The target was the CI-like repressor of a Streptococcus phage, or possibly one domain of it: MPIENKDIFSKNLKYYMDKKGVDRNQLCSDLDLKYTTVRDWIKGITYPRIGKIELLANYFGINKSDLIEEKSTIPSATPKTVSNDVLRLDRDLPQKLDTVRKYASR

The starting binder was this nanobody, numbered sequentially along its chain: QVQLVESGGGLVQAGGSLRLSCAASGSIDSNYMMGWYRQAPGKQRELVAAINSRGKAYYADSVKGRFTLSRDNAKNTVYLQMNSLKPEDTAVYYCNVDDDEEYWGQGTQVTVSS

Computed backbone of the complex, before any changes:
């Protein structure tokens, strides 16, 4: 079974850090977190305890579900045309976004 | 290794005030968040307020402007001044110290009657 909770949290944490414009050092300073703790969260190695989840949700101004639940996988529908060079290989890769059903958890 | 002693809960009428305190003892790092969480029957535990070792406090939106969290680092103690209390503030309030491990108090009941 993939480690869904750790990976989901890692992706969401990075997203909200980017959105708020804070890096690891600022997050550690603001919330008295150790750098290795945040590093391990970002790398998907560990999962925070409930108190940390609540604290982070408050810090980002979001609900805790925004940190722990998988976000919608509907990408921005079309690439912007601003970076045509970057898109020379771009065909959107439509493969398997329907894997929303992850694996059967057996 | 960390023990938390909570005090100050009780019964109060709506519009009233209470002050909670929580003293931490034992072996803890000097750089740690302290704070208060609450849980009402049938609801999930939620953050009320937390304060870092440098005195920066963070509040749930539902309590901003009414509650004030302060910290005395020499005593490893936090104080939650709760003003303008409402019936929806009724809950068990848990002190929390968050270092490498999470430490929780036993909880103190706050009941706000209308």
């Amino acid at each position: 079974m993939p480690i869904e909770n750790k990976d989901i949290f890692s992706k969401n944490l990075k997203y909200y850090m980017d959105k708020k414009g804070v890096d690891r050092n600022q997050l550690c300073s603001d919330l008295d977190l150790k750098y290795t703790t945040v590093r391990d969260w970002i790398k998907g190695i560990t999962y925070p305890r409930i108190g940390k989840i609540e604290l982070l949700a408050n810090y980002f101004g979001i609900n805790k579900s925004d940190l722990i639940e998988e976000k919608s996988t509907i990408p921005s529908a079309t690439p912007k045309t601003v970076s045509n060079d970057v898109l020379r290989l771009d065909r959107d890769l439509p493969q398997k976004l329907d894997t929303v059903r992850k694996y059967a958890s057996r | 290794q960390v023990q938390l002693v909570e005090s100050g809960g009780g019964l109060v009428q709506a519009g009233g005030s209470l002050r909670l305190s929580c003293a931490a003892s034992g072996s803890i790092d000097s750089n740690y968040m302290m704070g208060w969480y609450r849980q009402a029957p049938g609801k999930q535990r939620e953050l009320v307020a937390a304060i870092n070792s440098r005195g920066k406090a963070y509040y749930a939106d539902s309590v901003k402007g009414r509650f004030t969290l302060s910290r005395d680092n020499a005593k490893n103690t936090v104080y939650l001044q709760m003003n303008s209390l409402k019936p929806e503030d009724t809950a068990v309030y848990y002190c929390n110290v968050d270092d490498d491990e999470e430490y929780w108090g036993q909880g103190t009941q706050v009941t706000v009657s209308s």

The site comprised the target's helical residues Ser29, Asp30, Leu31, Thr37, Ile50, Gly51, Lys52, Glu54, Leu55, Asn58, Tyr59 and Lys64, and its loop residues Asp32, Leu33, Lys34 and Arg49. Every structure and binding outcome here was computed, and none was measured. Each mutant was built on the incumbent, the best design up to that point.

We begin in the binder's CDR2, where Tyr59→Thr was likely a major setback. Tyr59 had hydrogen-bonded through its backbone to target Asn58, and with threonine the complex could not be modelled reliably. Any residue has that backbone, so the contact alone did not explain the result. Perhaps the aromatic ring held this stretch in place.

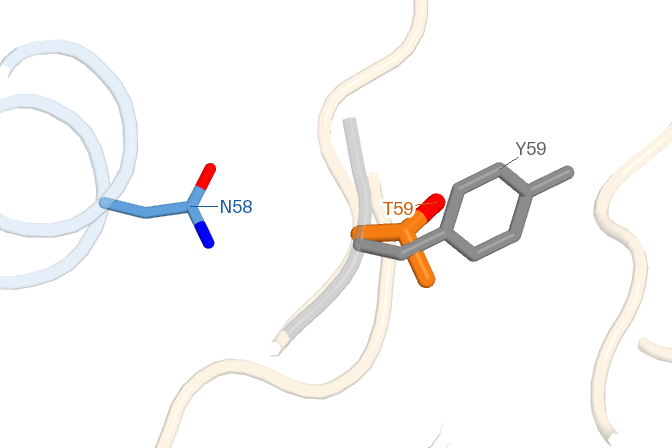
Tyr59→Thr on the incumbent's pose near target Asn58, with the old side chain gray, the new one orange and target residues blue. Throughout, dashed lines are the polar contacts of just the one model drawn; a bond that most other predictions lack is treated as absent in the text.

The Arg54→Ile mutant, also in CDR2, was set against the incumbent, and its predicted binding was far inferior. Arginine had hydrogen-bonded to the side chain and backbone of target Ser29. Isoleucine's side chain cannot do that, and no dependable pose emerged.

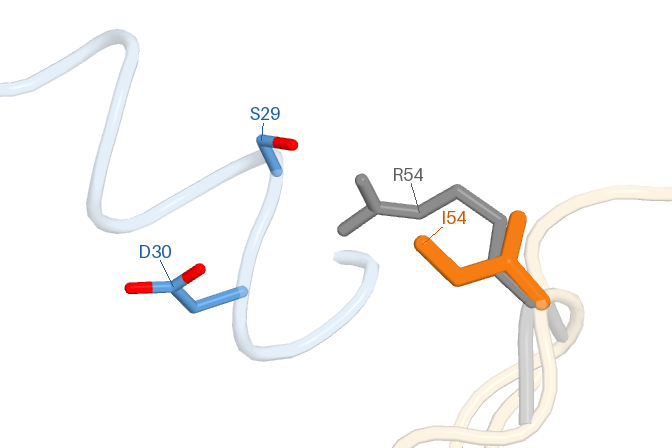
Arg54→Ile on the incumbent's pose, beside target Ser29 and Asp30.

With Arg54→Tyr, the modelled hold on the target was much looser, and the binder's placement was again uncertain. A hydroxyl on a rigid ring apparently could not replace arginine's flexible, positively charged hydrogen-bond donor.

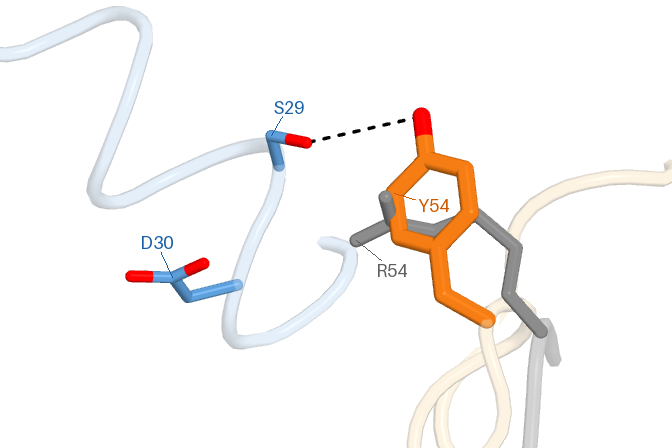
Arg54→Tyr beside target Ser29 and Asp30.

With Asp98→Ser in CDR3, the binder was predicted to bind better. Aspartate had rested against target Lys52 in a salt bridge, whereas serine made a hydrogen bond to it. The charge pair was evidently dispensable, and a smaller, neutral residue may have fitted more easily. This mutant became the incumbent.

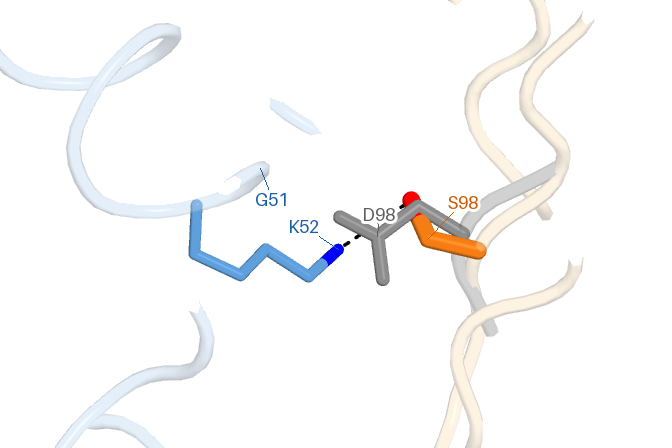
Asp98→Ser beside target Gly51 and Lys52.

Predicted binding was severely impaired in the CDR2 double mutant Ser53→Asn and Tyr58→Gly. Ser53 had hydrogen-bonded to target Asp32 through both backbone and side chain. Tyr58 had bonded to the backbone of target Asp30 and lain against target Leu31 and Tyr59. The mutant had no trustworthy pose, and neither mutation could be blamed alone.

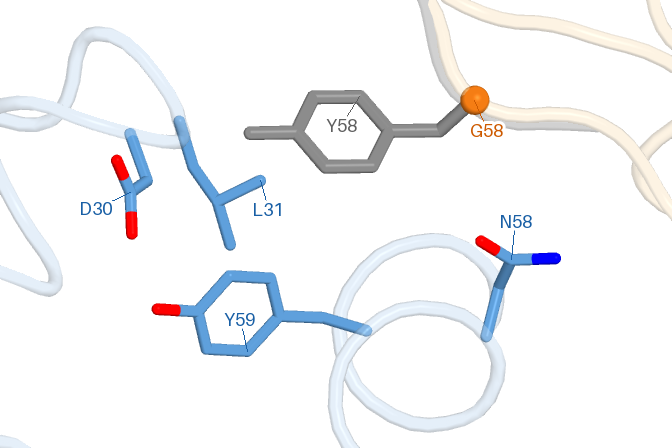
Tyr58→Gly on the incumbent's pose, with target Asp30, Leu31, Asn58 and Tyr59.

Tyr58→His by itself was likely a large step backward. Histidine kept the Asp30 bond and the Leu31 contact but lost the packing against target Tyr59. Binder Asn52 gained contact with target Asp32, and binder Lys56 a salt bridge with Asp30, yet these did not compensate. The larger, more hydrophobic ring seemed to matter.

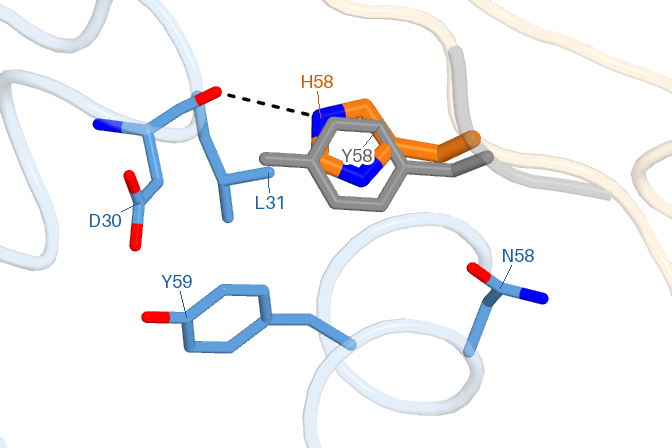
Tyr58→His with target Asp30, Leu31, Asn58 and Tyr59.

Asp99→Arg, in CDR3, proved superior to the incumbent in computed binding. Aspartate had only grazed target Lys52, while arginine lay against target Lys34. Its longer side chain plausibly supplied packing that outweighed both the nearby like charge and the loss of a salt bridge between binder Glu101 and target Arg49. The new incumbent carried Ser98 and Arg99.

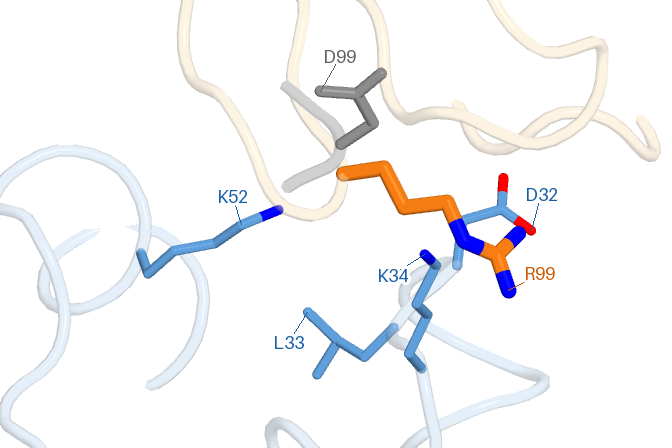
Asp99→Arg with target Asp32, Leu33, Lys34 and Lys52.

Next door, Asp100→Leu loosened the predicted grip greatly. Aspartate had packed and formed a salt bridge with target Lys34, and hydrogen-bonded to target Thr37. Leucine kept only the packing, although binder Arg99 gained a bond to the backbone of target Asp32. This polar patch appeared to need a carboxylate.

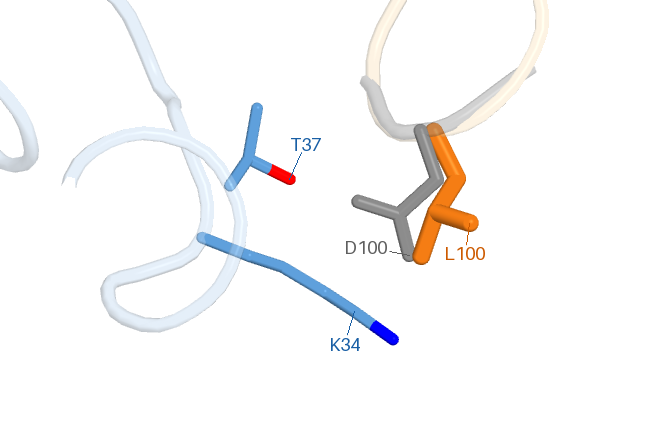
Asp100→Leu beside target Lys34 and Thr37.

With Glu101→Asp in CDR3, the binder was expected to bind about the same. Glutamate had no consistent contact in this incumbent, and aspartate merely brushed target Arg49, so little was at stake. The incumbent stayed.

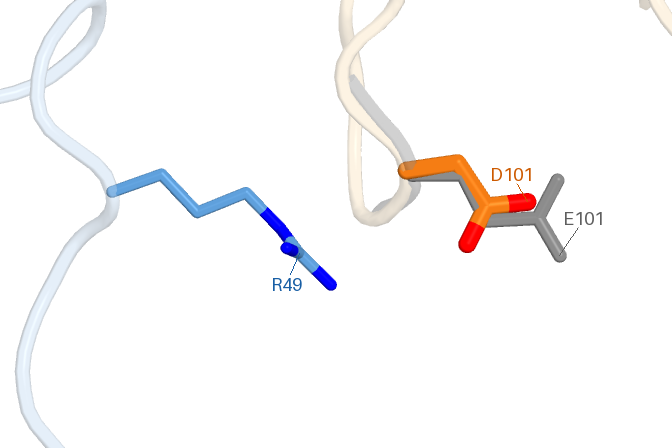
Glu101→Asp near target Arg49.

Back in CDR2, Asn52→Lys together with Tyr58→His left predicted binding badly impaired. Asn52 had hydrogen-bonded to the backbone of target Asp30, as had Tyr58, and the pair yielded no reliable complex. Histidine had already been costly alone, so lysine's share was unclear.

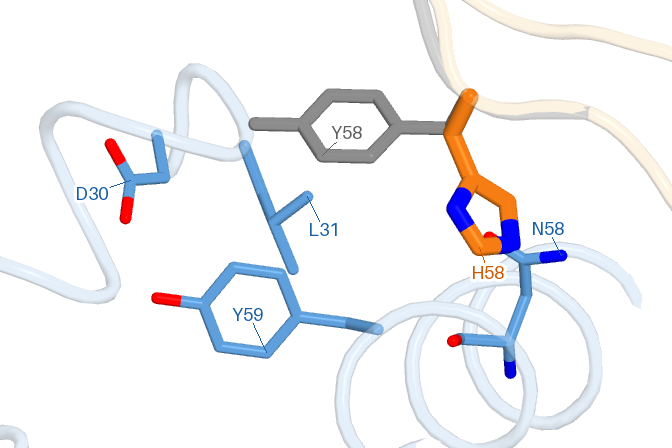
Tyr58→His on the incumbent's pose, with target Asp30, Leu31, Asn58 and Tyr59.

Met33→Gln, in CDR1, was likely a serious setback. Methionine had nestled against target Leu31, Asp32 and Leu55, and with glutamine the model found no convincing arrangement. A polar amide presumably suited the leucines poorly, despite its similar size.

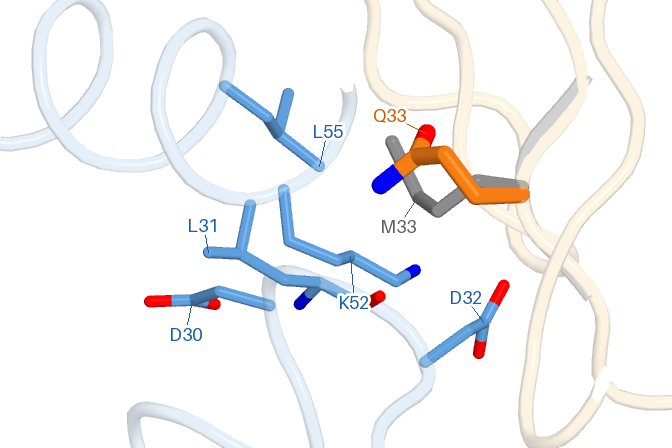
Met33→Gln on the incumbent's pose, among target Asp30, Leu31, Asp32, Lys52 and Leu55.

Asp100→Glu was indistinguishable from the incumbent in predicted binding. Glutamate kept the packing and salt bridge with target Lys34 but dropped the Thr37 bond, while binder Glu101 regained its salt bridge with target Arg49. Given the leucine result, the negative charge seemed more important than chain length. Asp100 was retained.

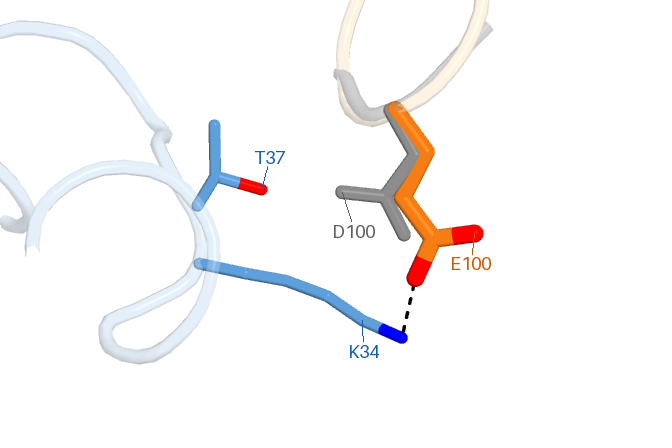
Asp100→Glu beside target Lys34 and Thr37.

Met33→Phe made the computed hold far looser. Methionine's packing with target Leu31, Asp32 and Leu55 gave way to an unresolved pose. Being hydrophobic was evidently not enough, and the rigid ring may have been too bulky.

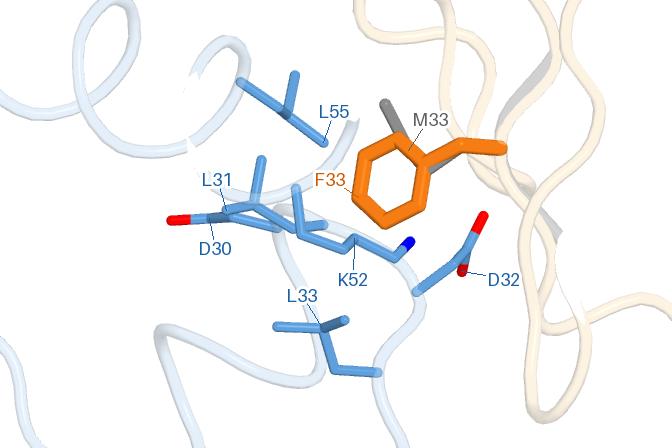
Met33→Phe on the incumbent's pose, among target Asp30, Leu31, Asp32, Leu33, Lys52 and Leu55.

With Asn52→Arg and Tyr59→Asn in place, the binder was expected to bind far worse. The original residues had bonded to the backbone of target Asp30 and to target Asn58, respectively, and the mutant could not be placed with confidence. Crowding by arginine, loss of the ring, or both could have been responsible.

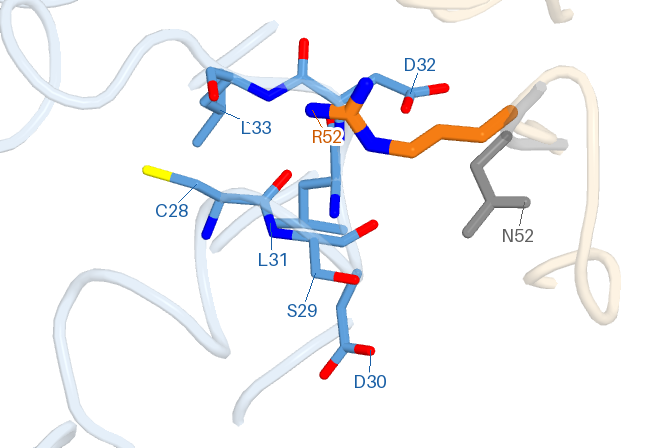
Asn52→Arg on the incumbent's pose, with target Cys28, Ser29, Asp30, Leu31, Asp32 and Leu33.

In the Met33→Ala mutant, predicted binding was heavily impaired, and no credible pose appeared. Alanine was probably too short to reach the target leucines. Together with glutamine and phenylalanine, it suggested that this spot needed methionine's combination of length, flexibility and hydrophobicity.

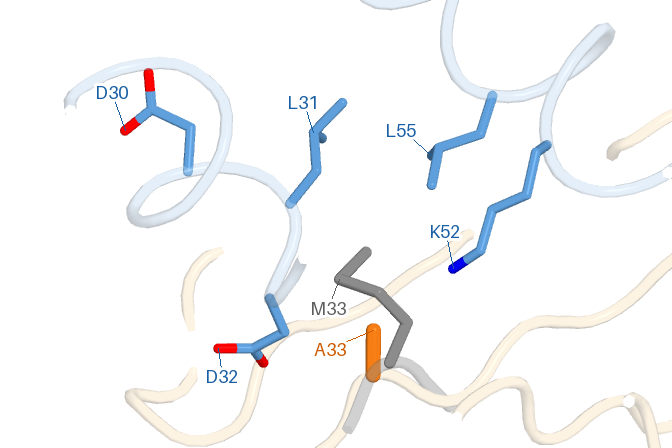
Met33→Ala on the incumbent's pose, among target Asp30, Leu31, Asp32, Lys52 and Leu55.

Tyr59→Phe with Ser98→Gly was likely an improvement. Phenylalanine kept the backbone bond to target Asn58, so the tyrosine hydroxyl looked unnecessary. Glycine bonded to target Lys52 through its backbone, replacing serine's side-chain bond. Binder Arg99 also gained packing against target Asp32 and Leu33, and its own backbone bond to Lys52. Glycine may have let CDR3 settle closer, but neither mutation was tested alone. Both joined Arg99 in the new incumbent.

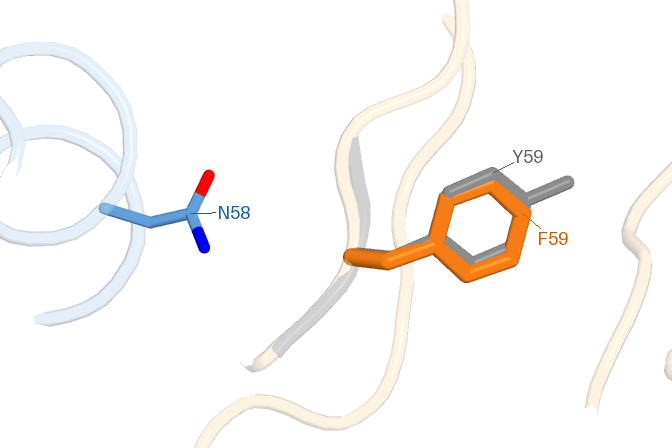
Tyr59→Phe beside target Asn58.

Set against that incumbent, Ser53→Asp was far inferior in modelled binding. Serine's hydroxyl had bonded to target Asp32, whereas aspartate would bring one negative charge up against another. That repulsion may explain why no stable placement was found.

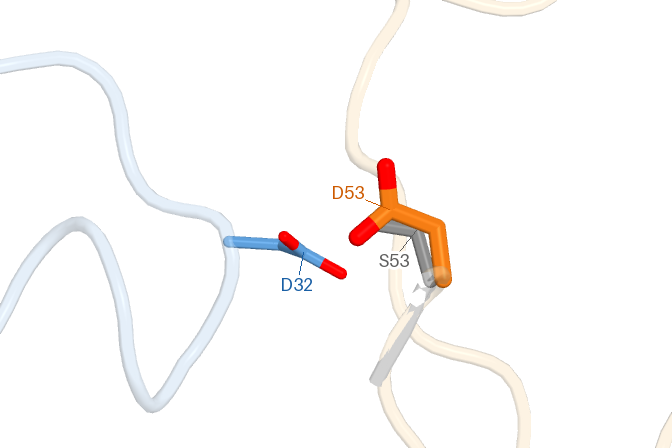
Ser53→Asp on the incumbent's pose, beside target Asp32.

Tyr32→Gln, in CDR1, left the predicted hold neither tighter nor looser. Both side chains only skimmed target Asp32, consistent with a position at the edge of the interface. Tyr32 was kept.

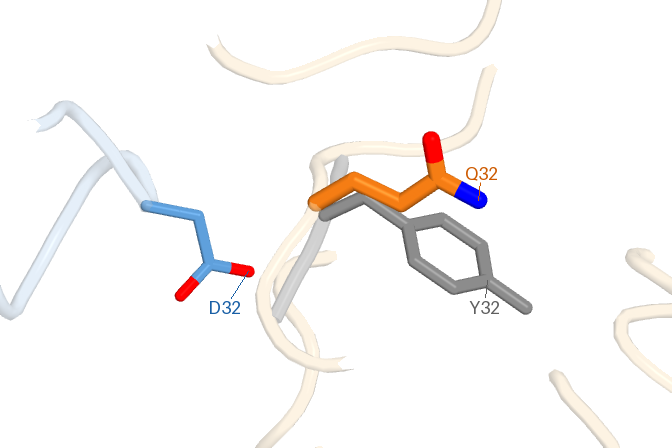
Tyr32→Gln near target Asp32.

With Ser53→Gly and Asp100→Glu, the binder was predicted to bind worse. Glycine kept the backbone bond to target Asp32 but lost the side-chain one. Glutamate still lay against target Lys34 and bonded to Thr37, but gave up aspartate's bond to the Lys34 backbone and its packing on Thr37. Glutamate's earlier neutral result pointed toward the missing serine hydroxyl, though that comparison had used a different incumbent.

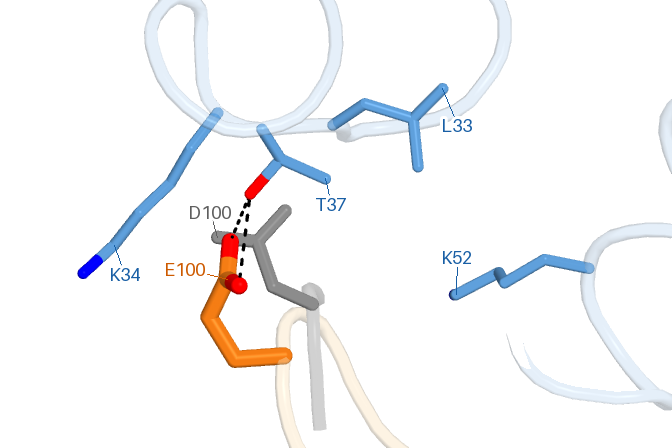
Asp100→Glu with target Leu33, Lys34, Thr37 and Lys52.

The best design overall therefore carried Tyr59→Phe, Asp98→Gly (by way of serine) and Asp99→Arg. It had a confidently modelled interface and was predicted to bind far better than the start: QVQLVESGGGLVQAGGSLRLSCAASGSIDSNYMMGWYRQAPGKQRELVAAINSRGKAYFADSVKGRFTLSRDNAKNTVYLQMNSLKPEDTAVYYCNVGRDEEYWGQGTQVTVSS

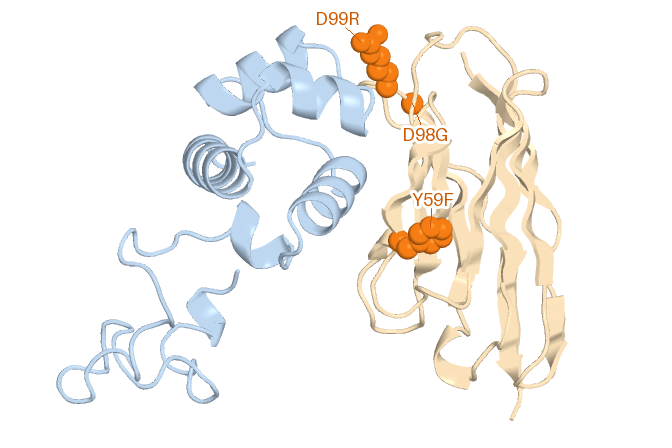
The final complex, with the target pale blue, the binder pale orange and side chains that differ from the start as orange spheres.

So what did this target want? In CDR1, the predictions favored a flexible, hydrophobic Met33 against target Leu31 and Leu55. In CDR2, they favored Ser53's small hydroxyl at target Asp32, Arg54 at target Ser29, the Tyr58 ring against target Leu31 and Tyr59, and an aromatic residue at binder position 59. Asn52 also held the backbone of target Asp30, although it was never changed alone.

In CDR3, the predictions favored a small, neutral residue at 98 beside target Lys52, a long arginine at 99 along target Asp32 to Lys34, and a carboxylate at 100 facing target Lys34 and Thr37. Binder Tyr37, Gln44, Leu47, Glu102 and Trp104 completed the interface but went untested, while positions 32 and 101 each tolerated the substitution tried.

The changes to avoid, on these predictions, were a polar, bulky or tiny residue at binder position 33, a negative charge at 53, an uncharged replacement at 54, a smaller ring at 58, loss of the ring at 59, and a hydrophobic residue at 100.